The target is a response regulator from Nitrososphaeria.

Target sequence: MNTIMKVLIVDDNQDITGLLSKFLKAKGFENVVTNDPRDGLERIKEENYDVVLLDISMPEMSGIDIIQTLEREKILKDQKIVIFSATAFTTSQINDLLKKEGIQGCLKKPIQLNELLTAITS

Starting nanobody (VHH), numbered sequentially: QLQLVESGGGLVQAGGSLRLSCTASGRTSVMGWFRQGPGKEREFVALIIWESGRTYYADSVKGRFTISRDNAKNTLYLQMNSLKSEDTAVYYCAAPLKWVSDVDLFAYWGKGTRVTVSS

The predicted pose of the binder on its target:
């Protein structure tokens, strides 16, 4: 069994991050929440997380900017990122992200908790 | 680049059964079956999460179709029982690039296998 030790949740919606944090804690995962994409990027660069849950629907393309920054700095390939997407992104755009090493999967909003657990544990 | 090859299509009488196979060239996290009937849009039929074996079905096929897989052969199956004329379609095997909750994001597709159900 692959045990996920620590999860980072990056999403500007406090209701979503609160729900996910409680769910993951109940399933035995340690987790850290941030509602600020700049803080999220800093944490990814400076700390070690087993999985990062990243909302790419955050305002001003800030979730995409995080991925692009990690790629430019050549640390994206060392990550395990599950992205959250809304209907604003085309299938082509999402699949282009899924081609990148470090992007582990995509969950469509609204997030279903059983699908989240499947995506994290693979 | 994952390659998917379907087989097992054919002509079958209504009420009959048919088993489709799809051989994959590599590992994937989830696989599914879709179909496109004459003059219709392609629609979801069933999917299976590879490691857990958990399955999901379209309402139109629940209780009649069974999706399964063989890990050793990298092969997906669709057992189709109690076939109806409306099941006539080209059946496609499909998979995503990575795990996705939205089947619209499935990106690898086979060429399809034709199933014709006669009355």
């Amino acid at each position: 069994m692959n045990t996920i030790m620590k999860v980072l949740i990056v999403d500007d919606n406090q209701d979503i991050t609160g729900l996910l944090s409680k769910f993951l804690k109940a399933k035995g995962f340690e987790n850290v929440v941030t509602n600020d994409p700049r803080d999220g990027l800093e944490r990814i660069k400076e700390e070690n997380y087993d999985v990062v849950l990243l909302d790419i629907s955050m305002p001003e393309m800030s979730g995409i900017d995080i991925i692009q920054t990690l790629e430019r700095e050549k640390i994206l390939k060392d990550q395990k990122i599950v992205i959250f997407s809304a209907t604003a992104f085309t299938t082509s755009q999402i699949n282009d992200l899924l081609k990148k090493e470090g992007i582990q999967g995509c969950l469509k909003k609204p997030i279903q908790l059983n699908e989240l657990l499947t995506a994290i544990t693979s | 680049q994952l390659q998917l090859v379907e087989s097992g299509g054919g002509l079958v009488q209504a009420g009959g059964s048919l088993r489709l196979s799809c051989t994959a060239s590599g590992r994937t996290s989830v696989m599914g079956w879709f179909r496109q009937g004459p003059g219709k849009e392609r629609e979801f039929v069933a999917l299976i999460i590879w490691e857990s074996g958990r399955t999901y079905y379209a309402d139109s096929v629940k209780g009649r179709f069974t999706i399964s897989r063989d890990n050793a052969k990298n092969t997906l199956y669709l057992q189709m029982n109690s076939l109806k004329s409306e099941d006539t379609a080209v059946y496609y095997c499909a998979a995503p690039l990575k795990w996705v909750s939205d089947v619209d994001l499935f990106a690898y597709w086979g060429k399809g296998t034709r199933v014709t159900v006669s009355s």

All structures and binding outcomes here were predicted by computer, not measured.

## Trial 1

With Ser101Asn and Asp102Tyr in the binder, predicted affinity fell sharply, and the starting nanobody remained the working design. Ser101 had hydrogen-bonded to the target backbone at Cys106 and Lys108, while Asp102 had formed a salt bridge with that lysine. The variant could not be placed reliably. Losing the charge may have mattered, but neither change was tested alone.

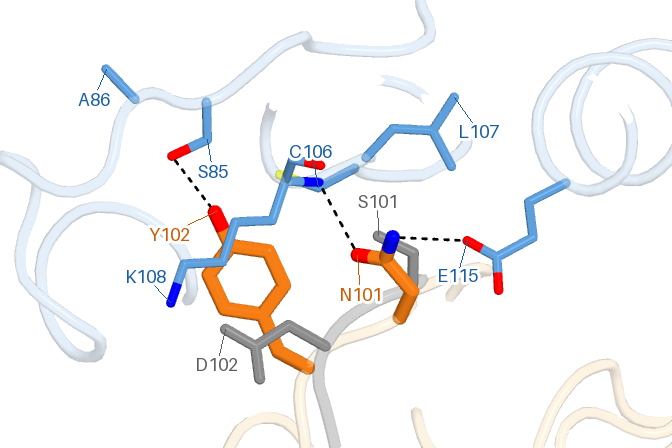
Ser101Asn and Asp102Tyr, with old side chains gray, new ones orange, and target residues, including Cys106, Leu107 and Lys108, blue. Each close-up shows one of several predicted models, with close polar atoms joined by dashes; the description keeps to bonds found in a majority of the models.

## Trial 2

Ser52His left predicted affinity about level and was not kept. The serine had made no consistent contact, and the larger histidine only grazed target Thr118.

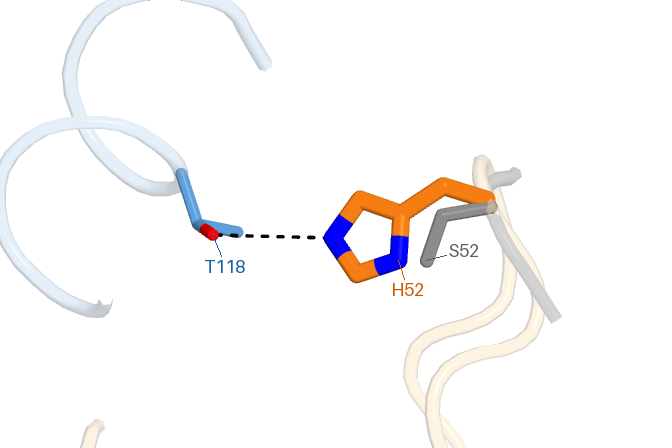
Ser52His beside target Thr118.

## Trial 3

Lys98Arg made the modelled interaction much weaker and was rejected. The binder's lysine had hydrogen-bonded to the backbone of target Leu98, Lys100 and Ile103. Arginine preserved the charge but gave no dependable binding geometry, suggesting that these carbonyls suited a compact ammonium group better than a broad, flat guanidinium.

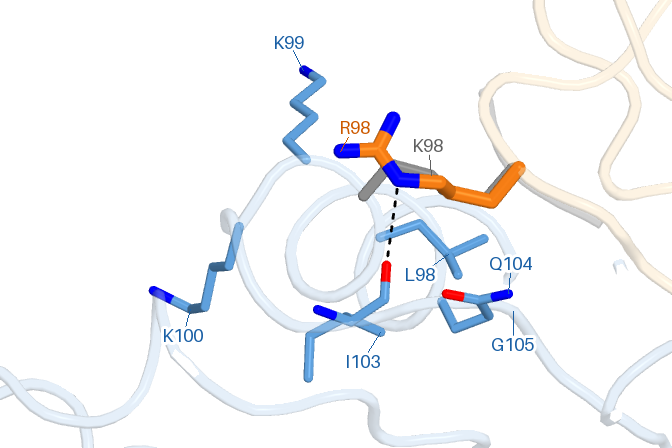
Lys98Arg with target Leu98, Lys100, Ile103 and Gln104.

## Trial 4

Leu97Tyr was predicted to boost binding and joined the working design. Both side chains lay against target Asn95, Leu98 and Lys99, so no new partner explained the gain. The aromatic ring may have covered this stretch of helix more fully.

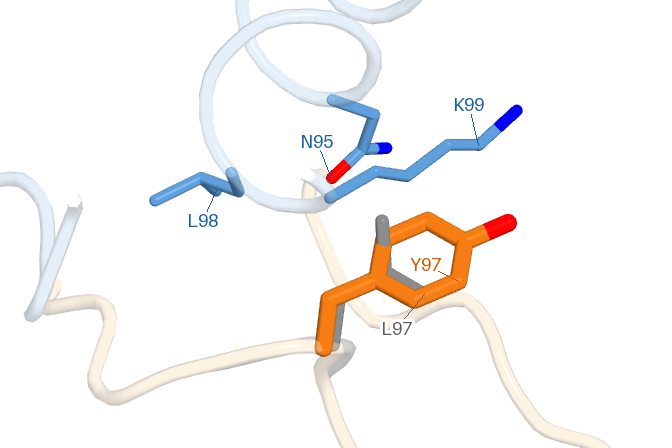
Leu97Tyr with target Asn95, Leu98 and Lys99.

## Trial 5

After Arg54Gly, the modelled interaction was essentially unchanged, and arginine stayed. It had only brushed target Asn114, so little seemed to be lost when glycine made no lasting contact.

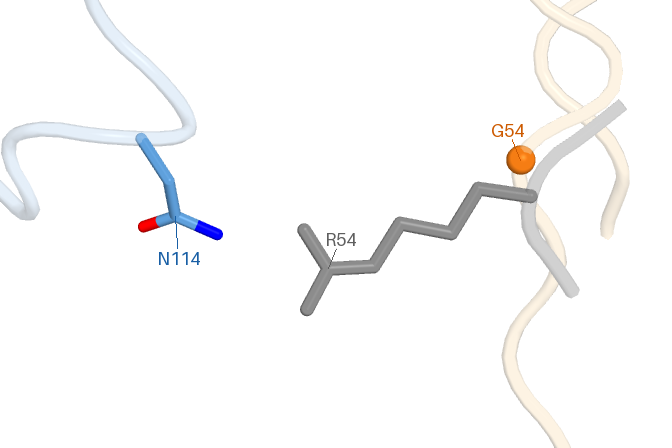
Arg54Gly beside target Asn114.

## Trial 6

Ser52His, now alongside binder Tyr97, made no appreciable difference to predicted affinity and was set aside. Again, histidine just reached target Thr118, where serine had lacked a stable contact.

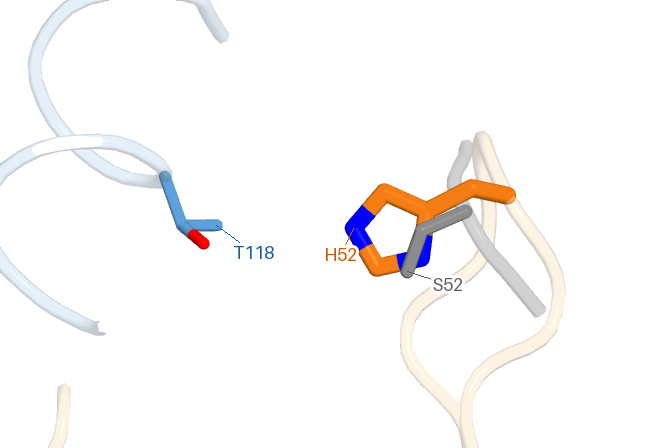
Ser52His near target Thr118.

## Trial 7

Predicted affinity rose with Ser101Thr, which was carried forward. Serine's contacts with target Cys106, Leu107 and Lys108 gave way to packing and a hydrogen bond with Glu115, on a target helix. Elsewhere, binder Tyr56 gained a hydrogen bond to the same glutamate, Trp99 paired its backbone with target Gln104, and Val100 settled against target Cys106. Threonine's branched side chain may have reshaped the loop while retaining a hydroxyl suited to the carboxylate.

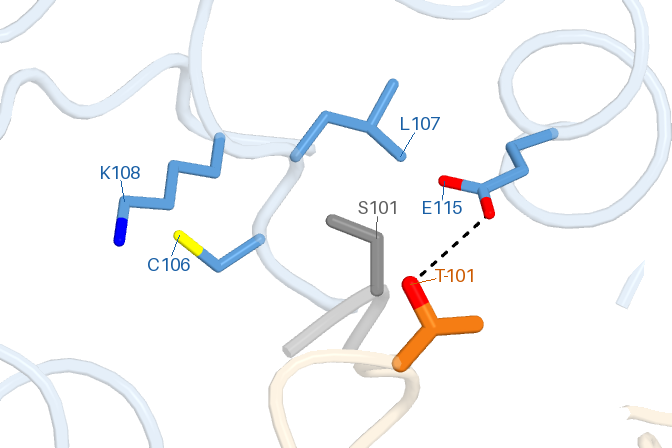
Ser101Thr with target Cys106, Leu107, Lys108 and Glu115.

## Trial 8

Tyr97Val was predicted to diminish binding greatly, so tyrosine stayed. Valine still touched target Leu98 and Lys99 but no longer reached Asn95. Binder Leu105 gained packing against target Cys106 but lost its backbone hydrogen bond to Asn95, and binder Tyr56 lost its bond to target Glu115. A short side chain here apparently unsettled the wider interface.

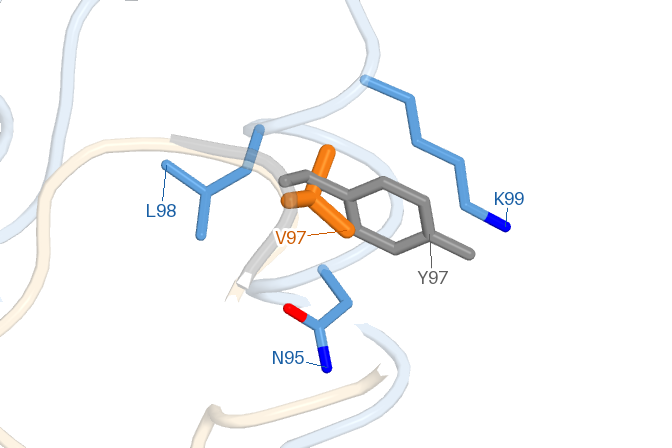
Tyr97Val with target Asn95, Leu98 and Lys99.

## Trial 9

The modelled interaction became far weaker with Leu105Gly, which was discarded. The binder's leucine had rested on target Thr91 and Ile94, with its backbone hydrogen-bonded to Asn95. No trustworthy complex emerged for glycine, which probably both removed hydrophobic packing and loosened the loop.

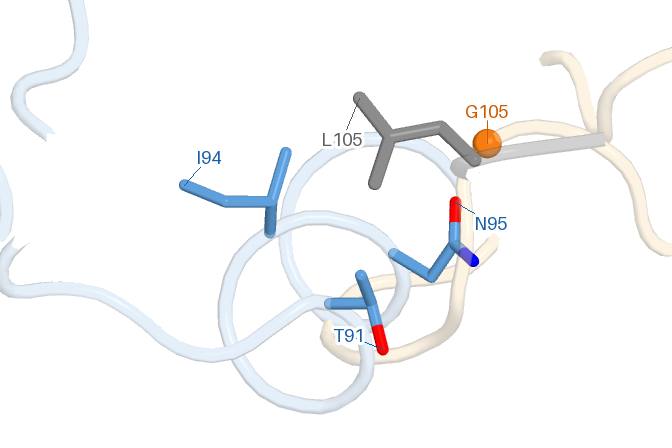
Leu105Gly laid onto the earlier design's pose, with target Thr91, Ile94 and Asn95.

## Trial 10

Together, Lys98Thr and Leu105Ser caused a steep fall in predicted affinity, and neither was kept. The variant's placement was uncertain. Threonine was probably too short for the target carbonyls that lysine had reached, and serine too small and polar to replace leucine against target Ile94, but their effects could not be separated.

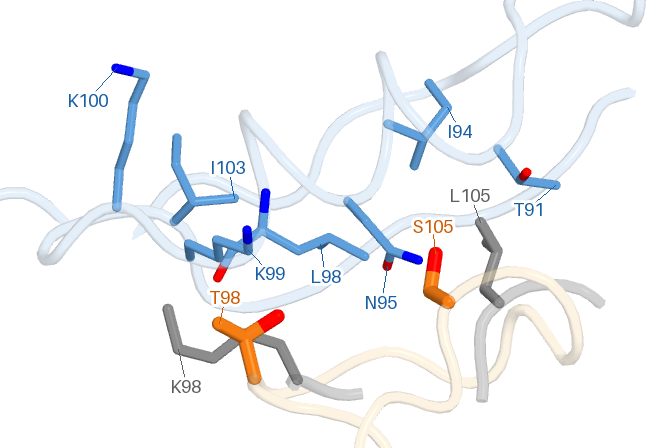
Lys98Thr and Leu105Ser laid onto the earlier design's pose, with target Thr91, Ile94, Leu98, Lys100 and Ile103.

## Trial 11

Thr101Lys greatly weakened the modelled interaction and was rejected. Lysine replaced threonine's hydrogen bond to target Glu115 with a salt bridge, while binder Tyr56 lost its bond to that glutamate. The long side chain may have displaced the tyrosine, though the contacts did not fully explain so large a loss.

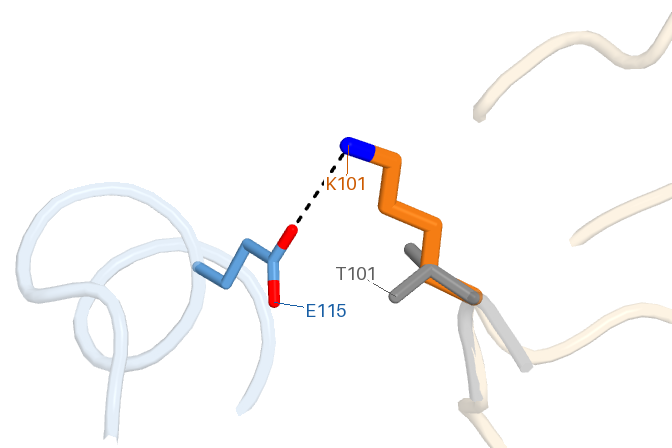
Thr101Lys beside target Glu115.

## Trial 12

With Trp99Thr, predicted affinity fell heavily, and the working design kept tryptophan. Its backbone had paired with target Gln104 and Cys106, and it had packed against Leu107, Glu115, Thr118 and Ala119. Threonine yielded no reliable pose. It could in principle have made the same backbone bonds, so lost packing was a likely cause.

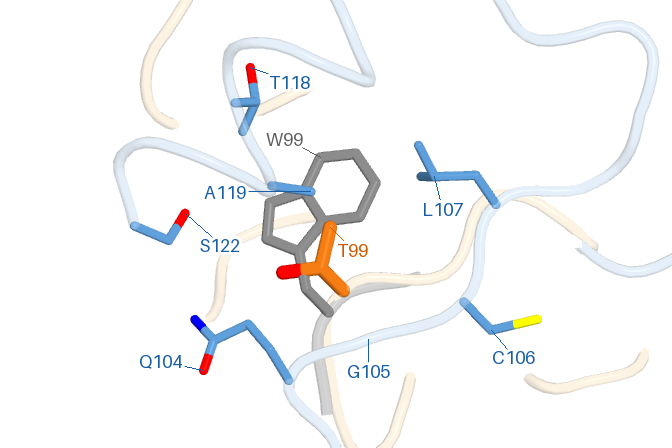
Trp99Thr with target Gln104, Cys106, Leu107, Thr118 and Ala119.

## Trial 13

Combining Tyr97Leu with Lys98Arg was predicted to diminish binding severely, and both were dropped. The variant had no well-defined position on the target. It gave up the ring against target Asn95, Leu98 and Lys99, along with the lysine that bonded to the adjoining backbone. Each replacement had also been the less favored residue when compared singly.

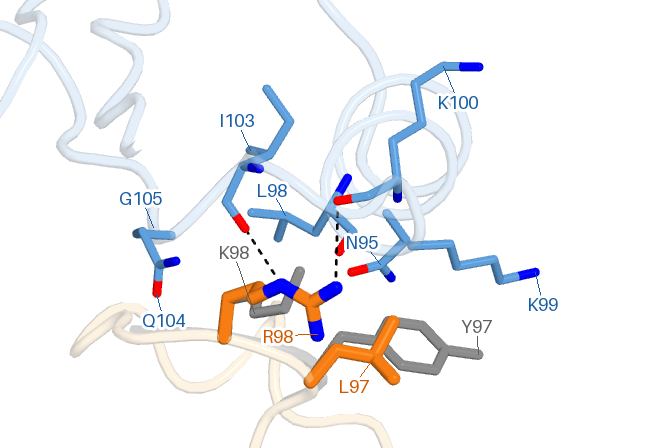
Tyr97Leu and Lys98Arg with target Asn95, Leu98, Lys99, Lys100 and Ile103.

## Trial 14

Predicted affinity held roughly steady with Trp99Phe, which was not adopted. Phenylalanine preserved the backbone bonds to target Gln104 and Cys106 and the packing against Leu107, Thr118 and Ala119, losing only the Glu115 contact. Given the result with threonine, this suggested that aromatic bulk mattered more than the indole itself.

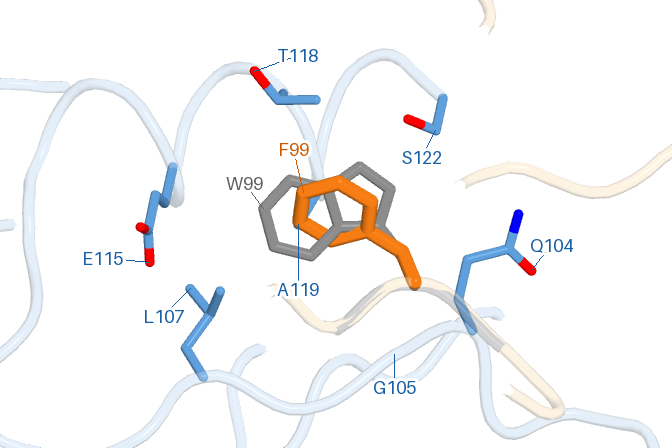
Trp99Phe with target Leu107, Glu115, Thr118 and Ala119.

## Trial 15

Val100Ala with Thr101Asp made the modelled interaction weaker, and neither was retained. Alanine kept little of valine's contact with target Cys106, and aspartate put a negative charge beside target Glu115 in place of a hydrogen bond. Binder Arg54 gained a salt bridge to that glutamate, while Leu105 traded its bond to target Asn95 for packing on Cys106. Repulsion, reduced packing or both could have been responsible.

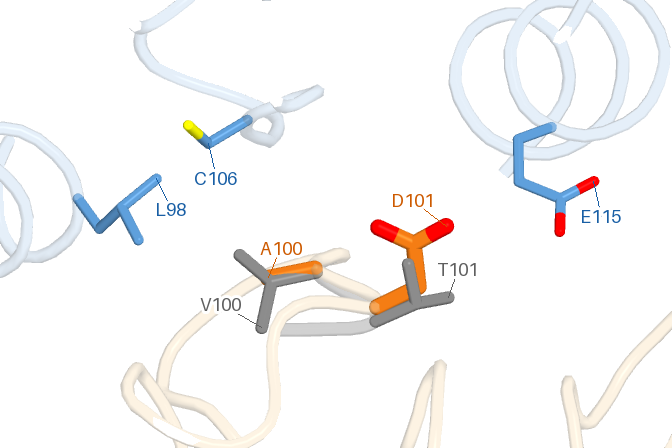
Val100Ala and Thr101Asp with target Leu98, Cys106 and Glu115.

## Trial 16

Ser52His with Val100Thr raised predicted affinity, and both entered the working design. Where serine had only skimmed target Thr118, histidine lay against Thr118, Thr121 and Ser122 and hydrogen-bonded to the latter two. Binder Thr100 exchanged valine's packing for a hydrogen bond to the backbone of target Cys106. Histidine alone had been neutral, but that was before Ser101Thr, so the gain could not be assigned to either change.

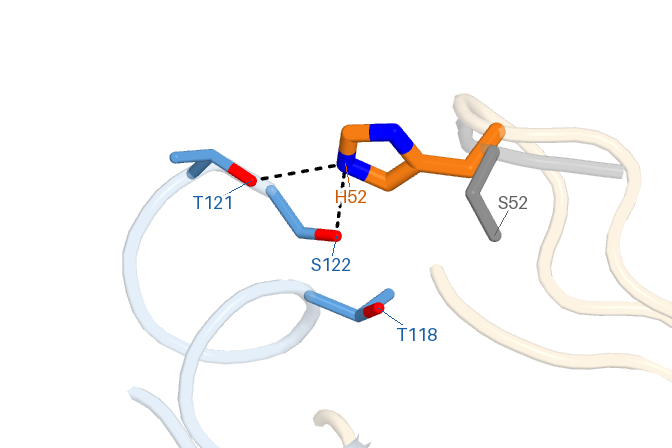
Ser52His with target Thr118, Thr121 and Ser122.

## What the predictions favored

The best design overall carried Ser52His, Leu97Tyr, Val100Thr and Ser101Thr. Its interface was modelled with confidence, and its predicted binding was far stronger than the starting nanobody's.

Final sequence: QLQLVESGGGLVQAGGSLRLSCTASGRTSVMGWFRQGPGKEREFVALIIWEHGRTYYADSVKGRFTISRDNAKNTLYLQMNSLKSEDTAVYYCAAPYKWTTDVDLFAYWGKGTRVTVSS

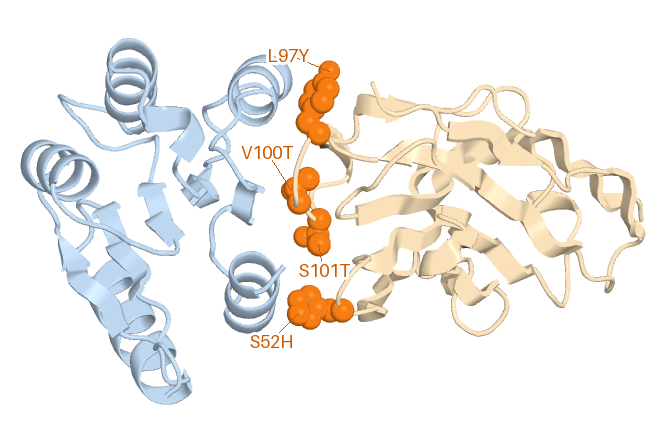
The whole final complex, with the target pale blue, the binder pale orange, and side chains that differ from the start as orange spheres.

The predictions favored an interface carried by binder positions 97 to 105. They preferred tyrosine at 97 against the target helix around Asn95, and lysine at 98 to reach the neighboring backbone carbonyls. Position 99 suited tryptophan or phenylalanine, packed against target Leu107, Thr118 and Ala119, and position 105 suited leucine against target Thr91 and Ile94.

Around this core, the best model used polar groups: binder Thr101 and Tyr56 bonded to target Glu115, and Asp102 paired with target Lys108. Binder His52 and Thr100 were favored as a pair, while Arg54 appeared dispensable when tested.

The predictions argued against small side chains at binder positions 97, 99 and 105, arginine at 98, and lysine at 101 despite its salt bridge. Aspartate at 101 and removal of the charge at 102 also looked unfavorable, though each was tested only alongside another change.